Target, a helix-turn-helix transcriptional regulator from Nocardiaceae: MATRTKKNRPPTRRKEVWMRVKDGGQIRRWRKQKHFSQRELAYLVRRTQSTIYLIETGKLTSITEDLGVAIAARLDVPWEDLFDAHEVEFMPAVAHAARSKSQPISA

Starting binder, a nanobody: QVQLVESGGGLVQAGDSLRLSCAASGRTDSLQVMGWFRQAPGKERERVASIILIVDDTDYADSVKGRFTISRDNAKRTLYLQMNTLKPEDTAVYYCAARDKSDNPYWGQGTQVTVSS

This is the structural model for those sequences.
């Protein structure tokens, strides 16, 4: 159906692709506004109903960028309203980043 | 609090298989999501595969779908990436990564995978 789904580009500053759910209740309210059941939203983002349930109830707060962007796209809400994205600088730049056996951490 | 150590990288030929392991130690019961990422020279780091631990929900990058399988053993302290039908384009440093309930990220040091023609 949607021929231009690729136009919803990932956030440009994403070196680490983990996201944190700001408020699962807000996701639930937007889902209901779109008239999606949890099962329908899960299907649309290629996940299980349990995943949506856990997100909405606050029991699952760390998710992949792809999942967060997909949820936001289906709810027609900017992903920034629903999720926080973390920059790579929290990678282990402190303890192990300087070891020669590891590549330098990009960030 | 959580330490991740990758192993299993090496030099292989195109078409070969390789299995990466990620040993997790510390407060691993707090982890929500784990995954494998890779970075080739001159390219940005990309997600290869991920699993949401409480529901065993897996996801794969399109470039590896059907060839790579993310899994974990029954003890739940080791994450695996089975890489089949390897191509030169899979050459990269592979990183194990995780995020816990408190939104803290954890990364391993990386393991090199080199696939020759």
């Amino acid at each position: 159906m949607a021929t231009r789904t690729k136009k919803n580009r990932p956030p440009t500053r994403r070196k680490e692709v983990w996201m944190r759910v700001k408020d699962g209740g807000q996701i639930r309210r937007w889902r209901k506004q779109k008239h999606f059941s949890q099962r329908e939203l899960a299907y649309l983002v290629r996940r299980t109903q349990s995943t949506i349930y856990l997100i909405e109830t606050g029991k699952l707060t760390s998710i992949t960028e792809d999942l967060g962007v997909a949820i936001a796209a289906r709810l027609d809400v900017p992903w920034e309203d629903l999720f926080d994205a973390h920059e790579v600088e929290f990678m282990p730049a402190v303890a192990h980043a300087a070891r020669s056996k590891s590549q330098p951490i990009s960030a | 609090q959580v330490q991740l150590v990758e192993s299993g990288g090496g030099l292989v030929q195109a078409g070969d298989s390789l299995r990466l392991s990620c040993a997790a130690s510390g407060r691993t019961d707090s982890l929500q999501v784990m995954g494998w990422f890779r970075q080739a020279p001159g390219k940005e780091r990309e997600r290869v595969a991920s699993i949401i631990l409480i529901v065993d929900d897996t996801d794969y990058a399109d470039s590896v779908k059907g060839r790579f399988t993310i899994s974990r053993d029954n003890a739940k302290r080791t994450l695996y990436l089975q890489m089949n039908t390897l191509k030169p384009e899979d050459t990269a440093v592979y990183y194990c990564a995780a995020r816990d309930k408190s939104d803290n990220p954890y990364w391993g040091q990386g393991t090199q995978v080199t696939v020759s023609s």

The site centered on target Trp18, which lay against binder Val33, Phe37, Ala97 and Arg99. CDR1 met the target loop from Lys59 to Ser62, while CDR2 reached target Arg47 and the helix carrying Ser50 and Thr51. Every structure and binding outcome here was computed, and nothing was measured.

## Trial 1: Ile52Tyr

Ile52 in CDR2, which rested against target Leu60, was replaced with tyrosine. The prediction was essentially unchanged, and the starting design remained the parent sequence. In a shifted pose, Tyr52 kept that contact, reached target Ile63 and Leu67, and hydrogen-bonded to Thr64. Binder Gln32 lost its bond to the target Lys59 backbone, so gains and losses may have canceled.

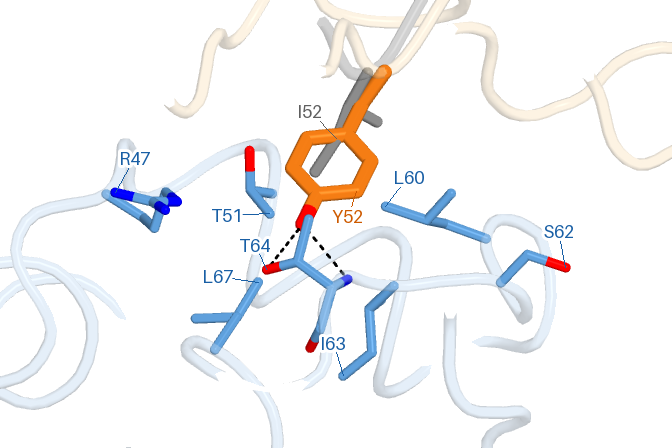
Ile52Tyr, with the old side chain gray, the new one orange, and target residues including Leu60, Thr64 and Leu67 blue. Only one of the repeated predictions is pictured each time, with dashes for its possible hydrogen bonds; the discussion ignores those that don't recur across predictions.

## Trial 2: Gln32Tyr

Tyrosine replaced Gln32 in CDR1, which had touched target Leu60 and hydrogen-bonded to the Thr61 side chain and the backbone of Lys59, Thr61 and Ser62. The variant was a far poorer predicted binder. It could not be placed reliably on the target, possibly because a rigid aromatic ring was too bulky so close to the loop backbone.

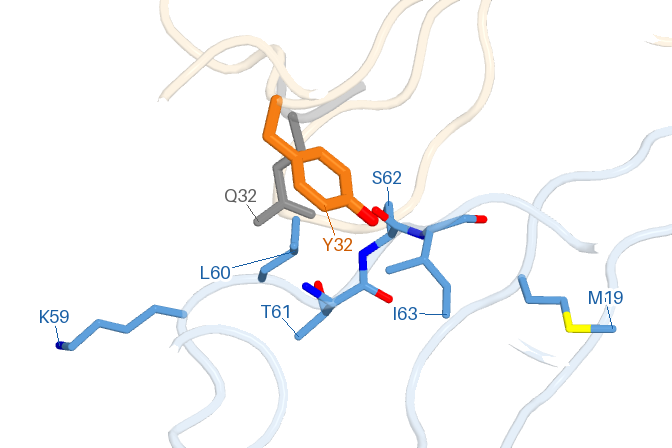
Gln32Tyr laid onto the parent's pose, beside target Lys59 through Ile63.

## Trial 3: Val33Ser and Asp57Ser

Serine replaced both Val33 in CDR1, which contacted target Trp18, and Asp57 in CDR2, which touched target Arg47 and hydrogen-bonded to Thr51. The calculation strongly disfavored the pair and gave no trustworthy pose. Less nonpolar cover for the tryptophan or a shorter polar reach from CDR2 could have been responsible, but the two were not separated.

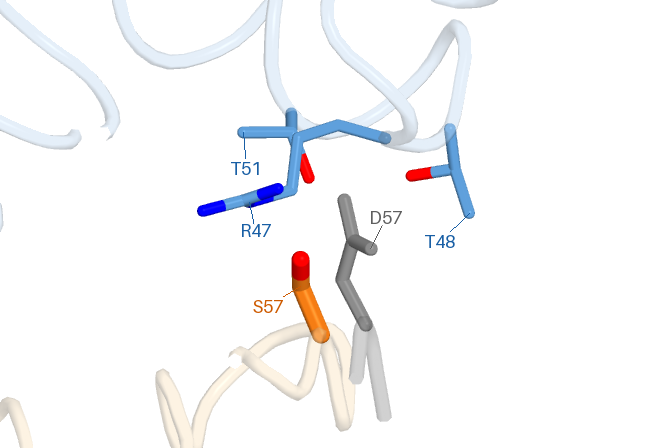
Asp57Ser near target Arg47, Thr48 and Thr51.

## Trial 4: Gln32Ile

Binder Gln32, with its hydrogen bonds along the target's Lys59 to Ser62 loop, was changed to isoleucine. This came out far behind in the prediction. No dependable complex emerged, leaving the cause uncertain. Isoleucine removed the amide, but it also branches next to the backbone, a shape that may have fitted this spot badly.

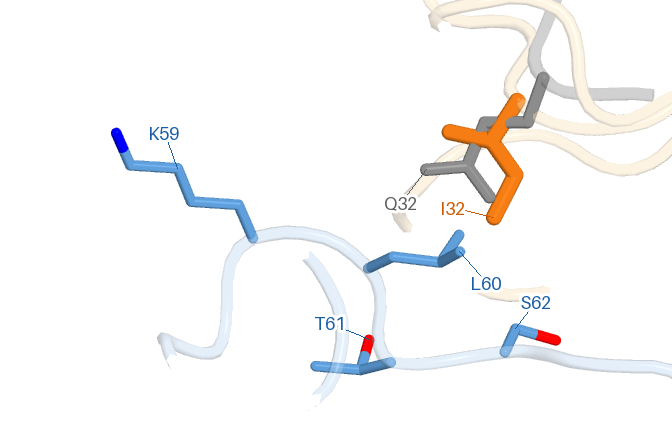
Gln32Ile with target Lys59, Leu60, Thr61 and Ser62.

## Trial 5: Arg99Leu

Arg99 in CDR3 formed a salt bridge with target Glu16 and lay against Trp18, Ser62 and His86. Substituting leucine was expected to hurt binding. The variant's placement was unresolved, though a plausible reason was that leucine offered neither the reach nor the charged, hydrogen-donating tip of arginine.

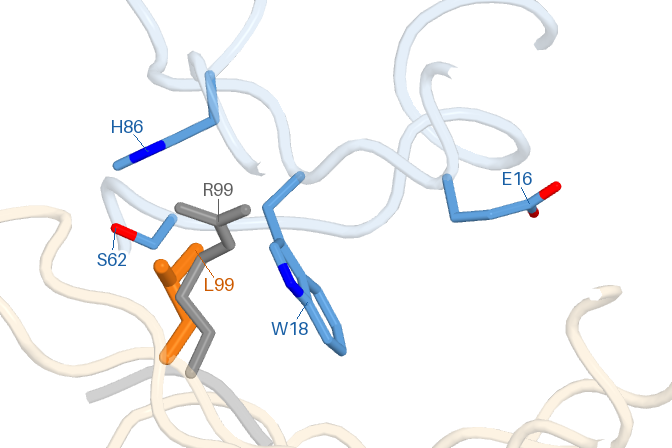
Arg99Leu among target Glu16, Trp18, Ser62 and His86.

## Trial 6: Pro105His

Histidine replaced Pro105, a CDR3 residue that only grazed target Glu16. The variant was a better predicted binder and became the parent sequence. His105 settled against target Val17 and Val88 as the pose moved. Binder Ser50 gained a hydrogen bond to target Trp18, while CDR3 gave up contacts with target His86. The benefit may have come from the imidazole reaching new surface, or from freeing the backbone of proline's constraint.

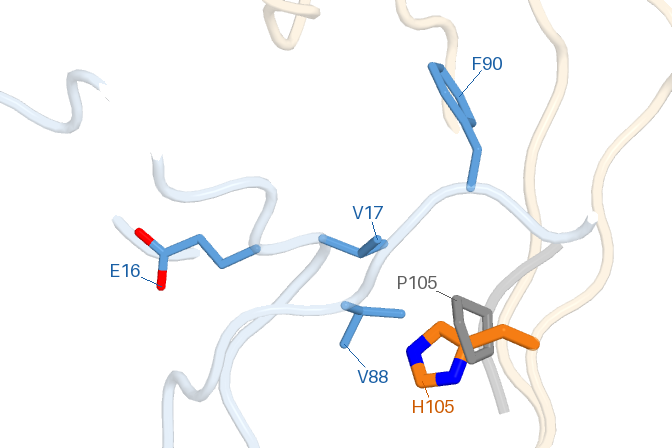
Pro105His with target Glu16, Val17, Val88 and Phe90.

## Trial 7: Ala98Asn and His105Phe

In CDR3, Ala98, at the margin of target Trp18, became asparagine, and His105, against target Val17 and Val88, became phenylalanine. Together they came out behind in the prediction. The binder shifted, with Phe105 contacting target Trp18 and Val88 and Asn98 still hardly engaged. These contacts did not explain the decline or assign it to either substitution.

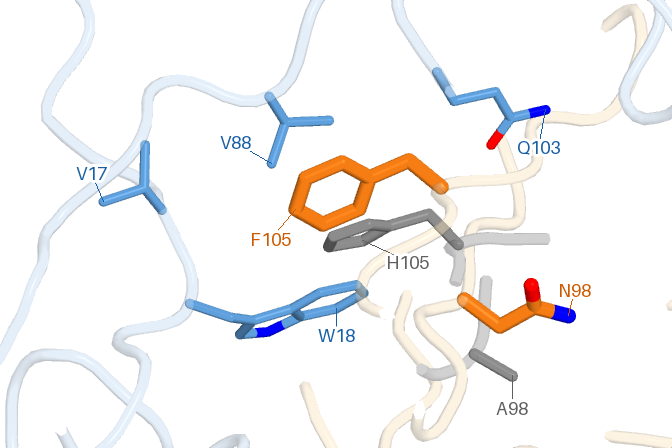
Ala98Asn and His105Phe near target Val17, Trp18 and Val88.

## Trial 8: Ile52Tyr

Tyrosine was tried again at binder position 52, where isoleucine now touched target Leu60, Ile63 and Thr64. The calculation disfavored it. Tyr52 reached target Leu67 and hydrogen-bonded to the backbone and side chain of Thr64, but binder Gln32 lost a bond to target Ser62. Accommodating the ring may have cost more elsewhere than its own contacts returned.

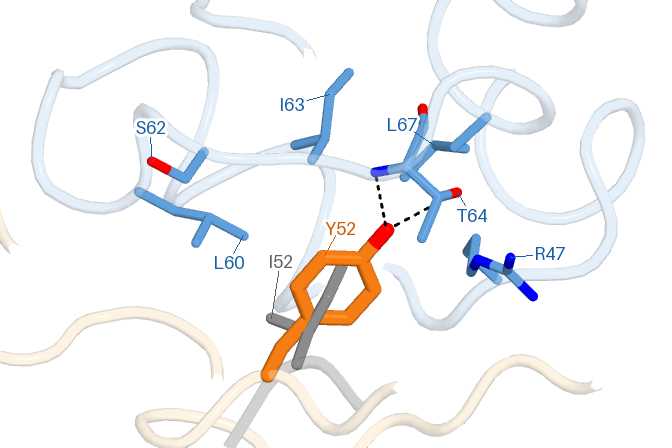
Ile52Tyr beside target Leu60, Ile63, Thr64 and Leu67.

## Trial 9: Arg99Ile

Isoleucine replaced binder Arg99, which in this parent lay on target Trp18 and hydrogen-bonded to Ser62 and the backbone of Trp18 and Met19, close to the like-charged Arg20. The result was a poorer predicted binder. In an altered pose, Ile99 touched target Trp18 and Ser62, but its side chain could donate no hydrogen bonds. That loss probably outweighed any relief from charge repulsion.

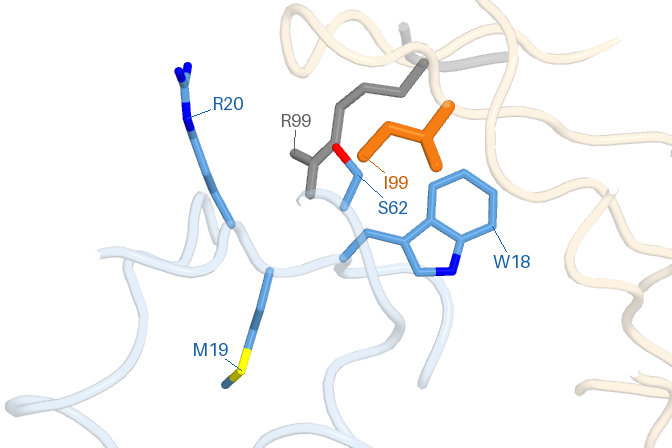
Arg99Ile with target Trp18, Met19, Arg20 and Ser62.

## Trial 10: Gln32Trp and Val55Ile

Binder Gln32, still bonded to the target's Lys59 to Ser62 loop, became tryptophan. Val55 in CDR2, which only brushed target Thr51 and Leu54, became isoleucine. The pair fell far behind in the prediction, with no credible docked arrangement. Crowding at position 32 would agree with the tyrosine result there, although Val55Ile could also have contributed.

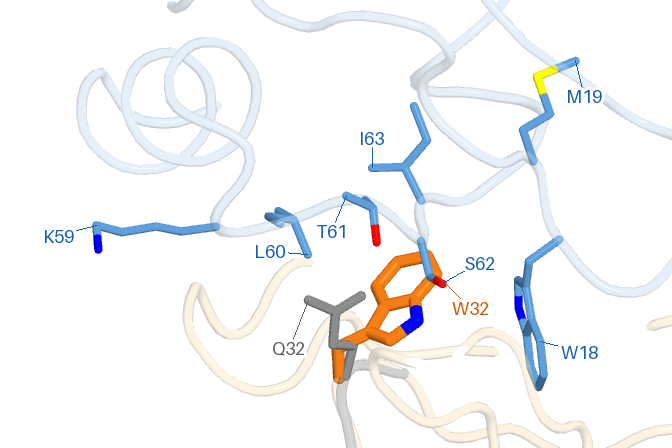
Gln32Trp laid onto the parent's pose, near target Trp18, Met19 and Lys59 through Ile63.

## Trial 11: Val33Ile and Ile52Tyr

Binder Val33, on target Trp18, was enlarged to isoleucine, while binder Ile52, on target Leu60, Ile63 and Thr64, became tyrosine. The calculation favored the combination, and both substitutions entered the parent sequence.

With the pose adjusted, Ile33 extended from target Trp18 to Ser62 and Ile63, and Tyr52 again reached Leu67 and bonded to Thr64. Tyrosine alone had been disfavored in this same parent, so Val33Ile made the difference, perhaps by filling space between the tryptophan and the neighboring target loop. Whether it would have helped without Tyr52 was untested.

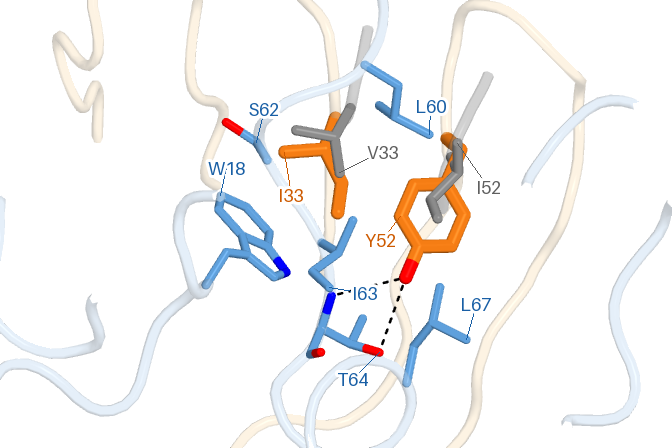
Val33Ile and Ile52Tyr with target Trp18, Ser62, Ile63, Thr64 and Leu67.

## Trial 12: Arg99Lys

Lysine replaced binder Arg99, which contacted target Trp18 and Ser62 and hydrogen-bonded to Ser62 and the Trp18 and Met19 backbone. The two came out about level in the prediction, so the parent sequence was retained. Despite some movement of the binder, Lys99 preserved the packing and backbone bonds. A long chain ending in a positively charged donor appeared to be sufficient.

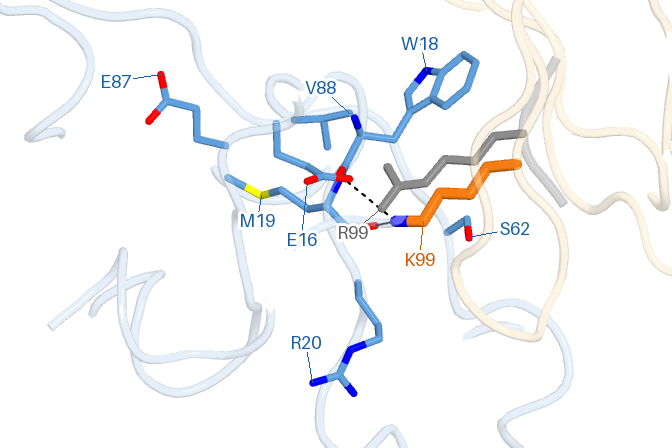
Arg99Lys near target Trp18, Met19, Arg20 and Ser62.

## Trial 13: Gln32Leu

Binder Gln32, touching target Leu60 and bonded to Lys59, Thr61 and Ser62, was changed to leucine. Predicted binding hardly moved, and glutamine stayed in the parent sequence. Leu32 only skimmed the loop, so the amide's hydrogen bonds seemed dispensable in this background. Leucine is close to glutamine in size and unbranched next to the backbone, which may explain its tolerance. The improved parent may also have been more forgiving.

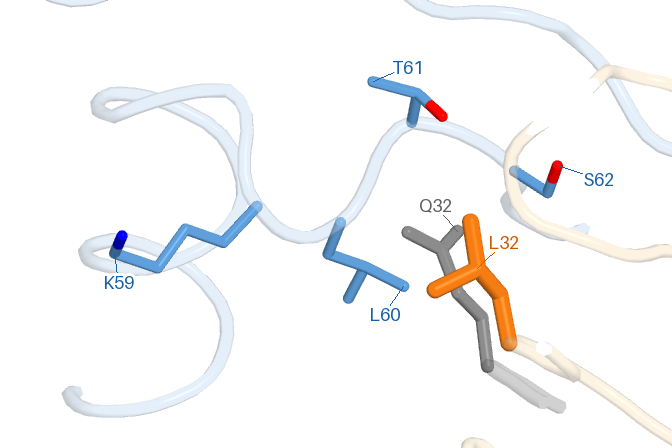
Gln32Leu beside target Lys59 through Ser62.

## Trial 14: Ile33Pro

Proline replaced Ile33 in CDR1, which spanned target Trp18, Ser62 and Ile63. The substitution was expected to hurt binding severely. Pro33 no longer reached target Ile63, the pose changed, and neighboring binder Gln32 lost its bonds to target Lys59 and Thr61. Proline restricts the backbone and lacks an amide hydrogen, so it probably distorted CDR1 as well as reducing the packing.

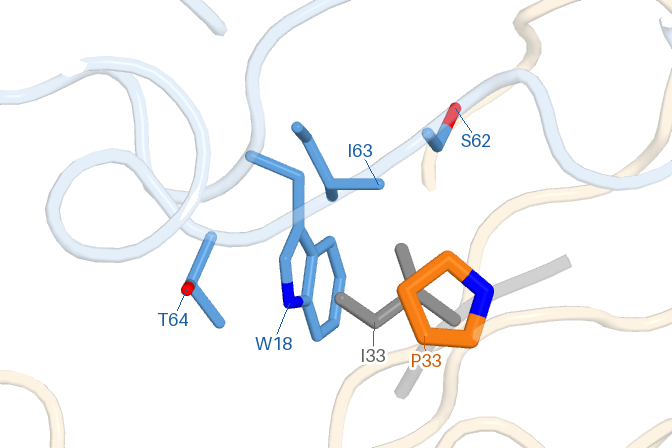
Ile33Pro with target Trp18, Ser62, Ile63 and Thr64.

## Trial 15: Asp59Glu and Ala98Ile

Asp59 in CDR2 formed a salt bridge with target Arg47 and a hydrogen bond with Thr64, near the like-charged Asp66. It became glutamate, while binder Ala98, scarcely in contact with target Trp18, became isoleucine. This variant was a poorer predicted binder. Glu59 kept both favorable interactions and Ile98 remained peripheral, so the contacts offered no explanation. Both trials that enlarged Ala98 fell behind, but neither changed it alone.

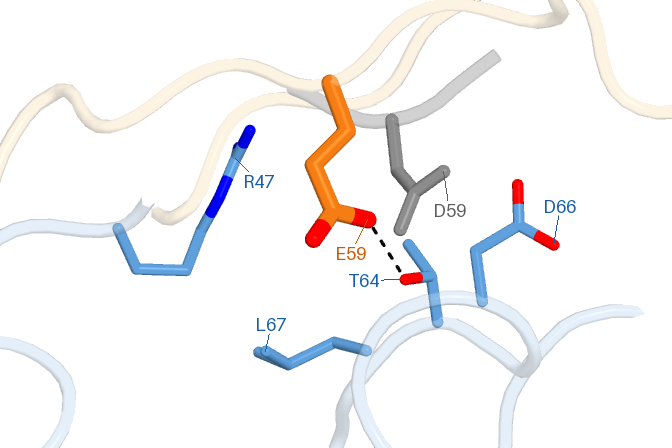
Asp59Glu near target Arg47, Thr64 and Asp66.

## Trial 16: Val55Ser

Val55 in CDR2, now resting on Ser50 and Leu54 of the target helix, was changed to serine. It came out ahead in the prediction and was carried into the parent sequence. Ser55 hydrogen-bonded to target Thr51, and binder Asp57 exchanged its salt bridge with target Arg47 for hydrogen bonds to Thr48. A small hydroxyl side chain likely suited this threonine-rich patch better than a nonpolar one.

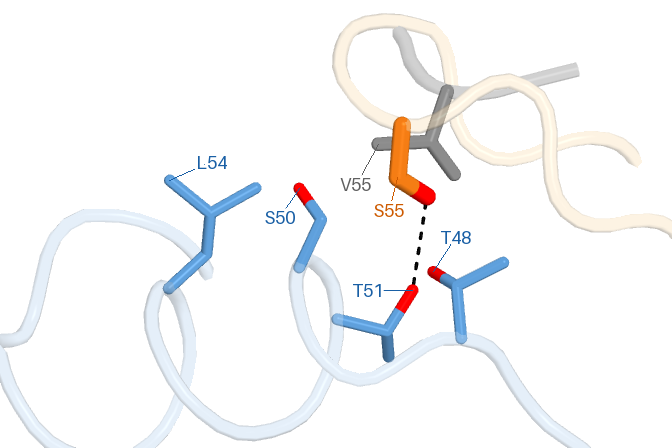
Val55Ser with target Thr48, Ser50, Thr51 and Leu54.

## Trial 17: Ser50Leu and Arg99Thr

Binder Ser50 in CDR2, hydrogen-bonded to target Trp18, became leucine. Binder Arg99, bonded to that tryptophan's backbone and lying against it and target Ser62, became threonine. The calculation heavily disfavored the pair. Both new residues made only glancing contact, and in the displaced pose binder Phe37 lost target Trp18 and binder Ile33 lost target Ile63. Removing polar partners of the tryptophan may have unsettled the core, though neither substitution could be blamed alone.

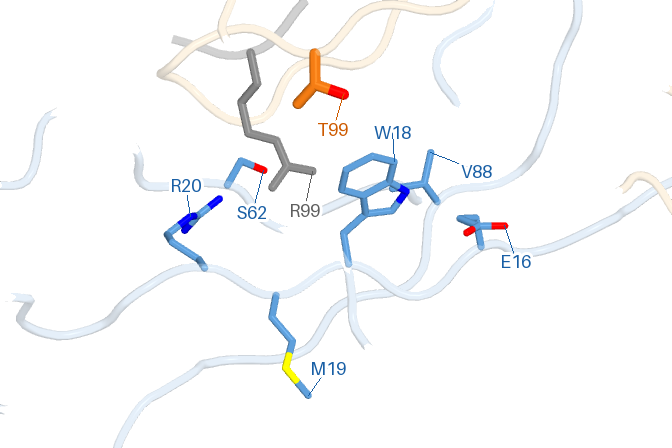
Arg99Thr near target Trp18, Met19 and Ser62.

## The final design and what the target favored

The best design came from trial 16 and carried Val33Ile, Ile52Tyr, Val55Ser and Pro105His. It was a far better predicted binder than the start, with a confidently modelled interface.

Final sequence: QVQLVESGGGLVQAGDSLRLSCAASGRTDSLQIMGWFRQAPGKERERVASIYLISDDTDYADSVKGRFTISRDNAKRTLYLQMNTLKPEDTAVYYCAARDKSDNHYWGQGTQVTVSS

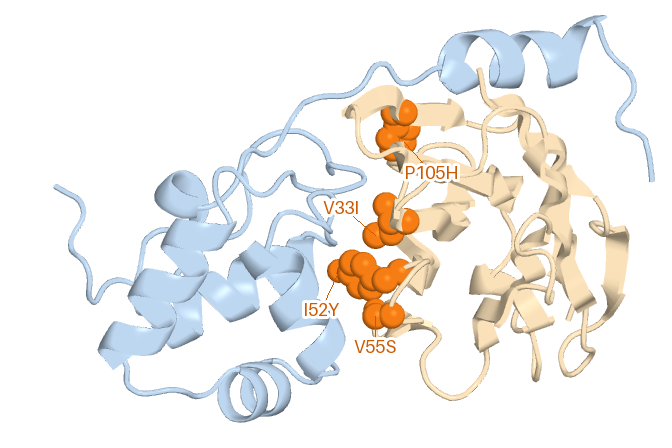
The final complex, with the target pale blue, the binder pale orange, and side chains that differ from the start as orange spheres.

The predictions favored a binder that enclosed target Trp18, using Ile33, Phe37, Ala97 and His105 for packing and Ser50 for a hydrogen bond. Binder position 99 did best with a long, positively charged donor, arginine or lysine, able to reach the tryptophan's backbone.

Along target Lys59 to Leu67, the calculation preferred binder Tyr52 only when paired with Ile33. Binder position 32 suited glutamine, with leucine tolerated in a later parent. At target Arg47, Thr48 and Thr51, the favored CDR2 surface was compact and polar, made of Ser55, Asp57 and Asp59.

The predictions argued against tyrosine or isoleucine at binder position 32, proline at 33, and branched nonpolar residues at 99. Tryptophan at 32, serine at 33 or 57, leucine at 50 and larger residues at 98 were also suspect, though tested only alongside other substitutions.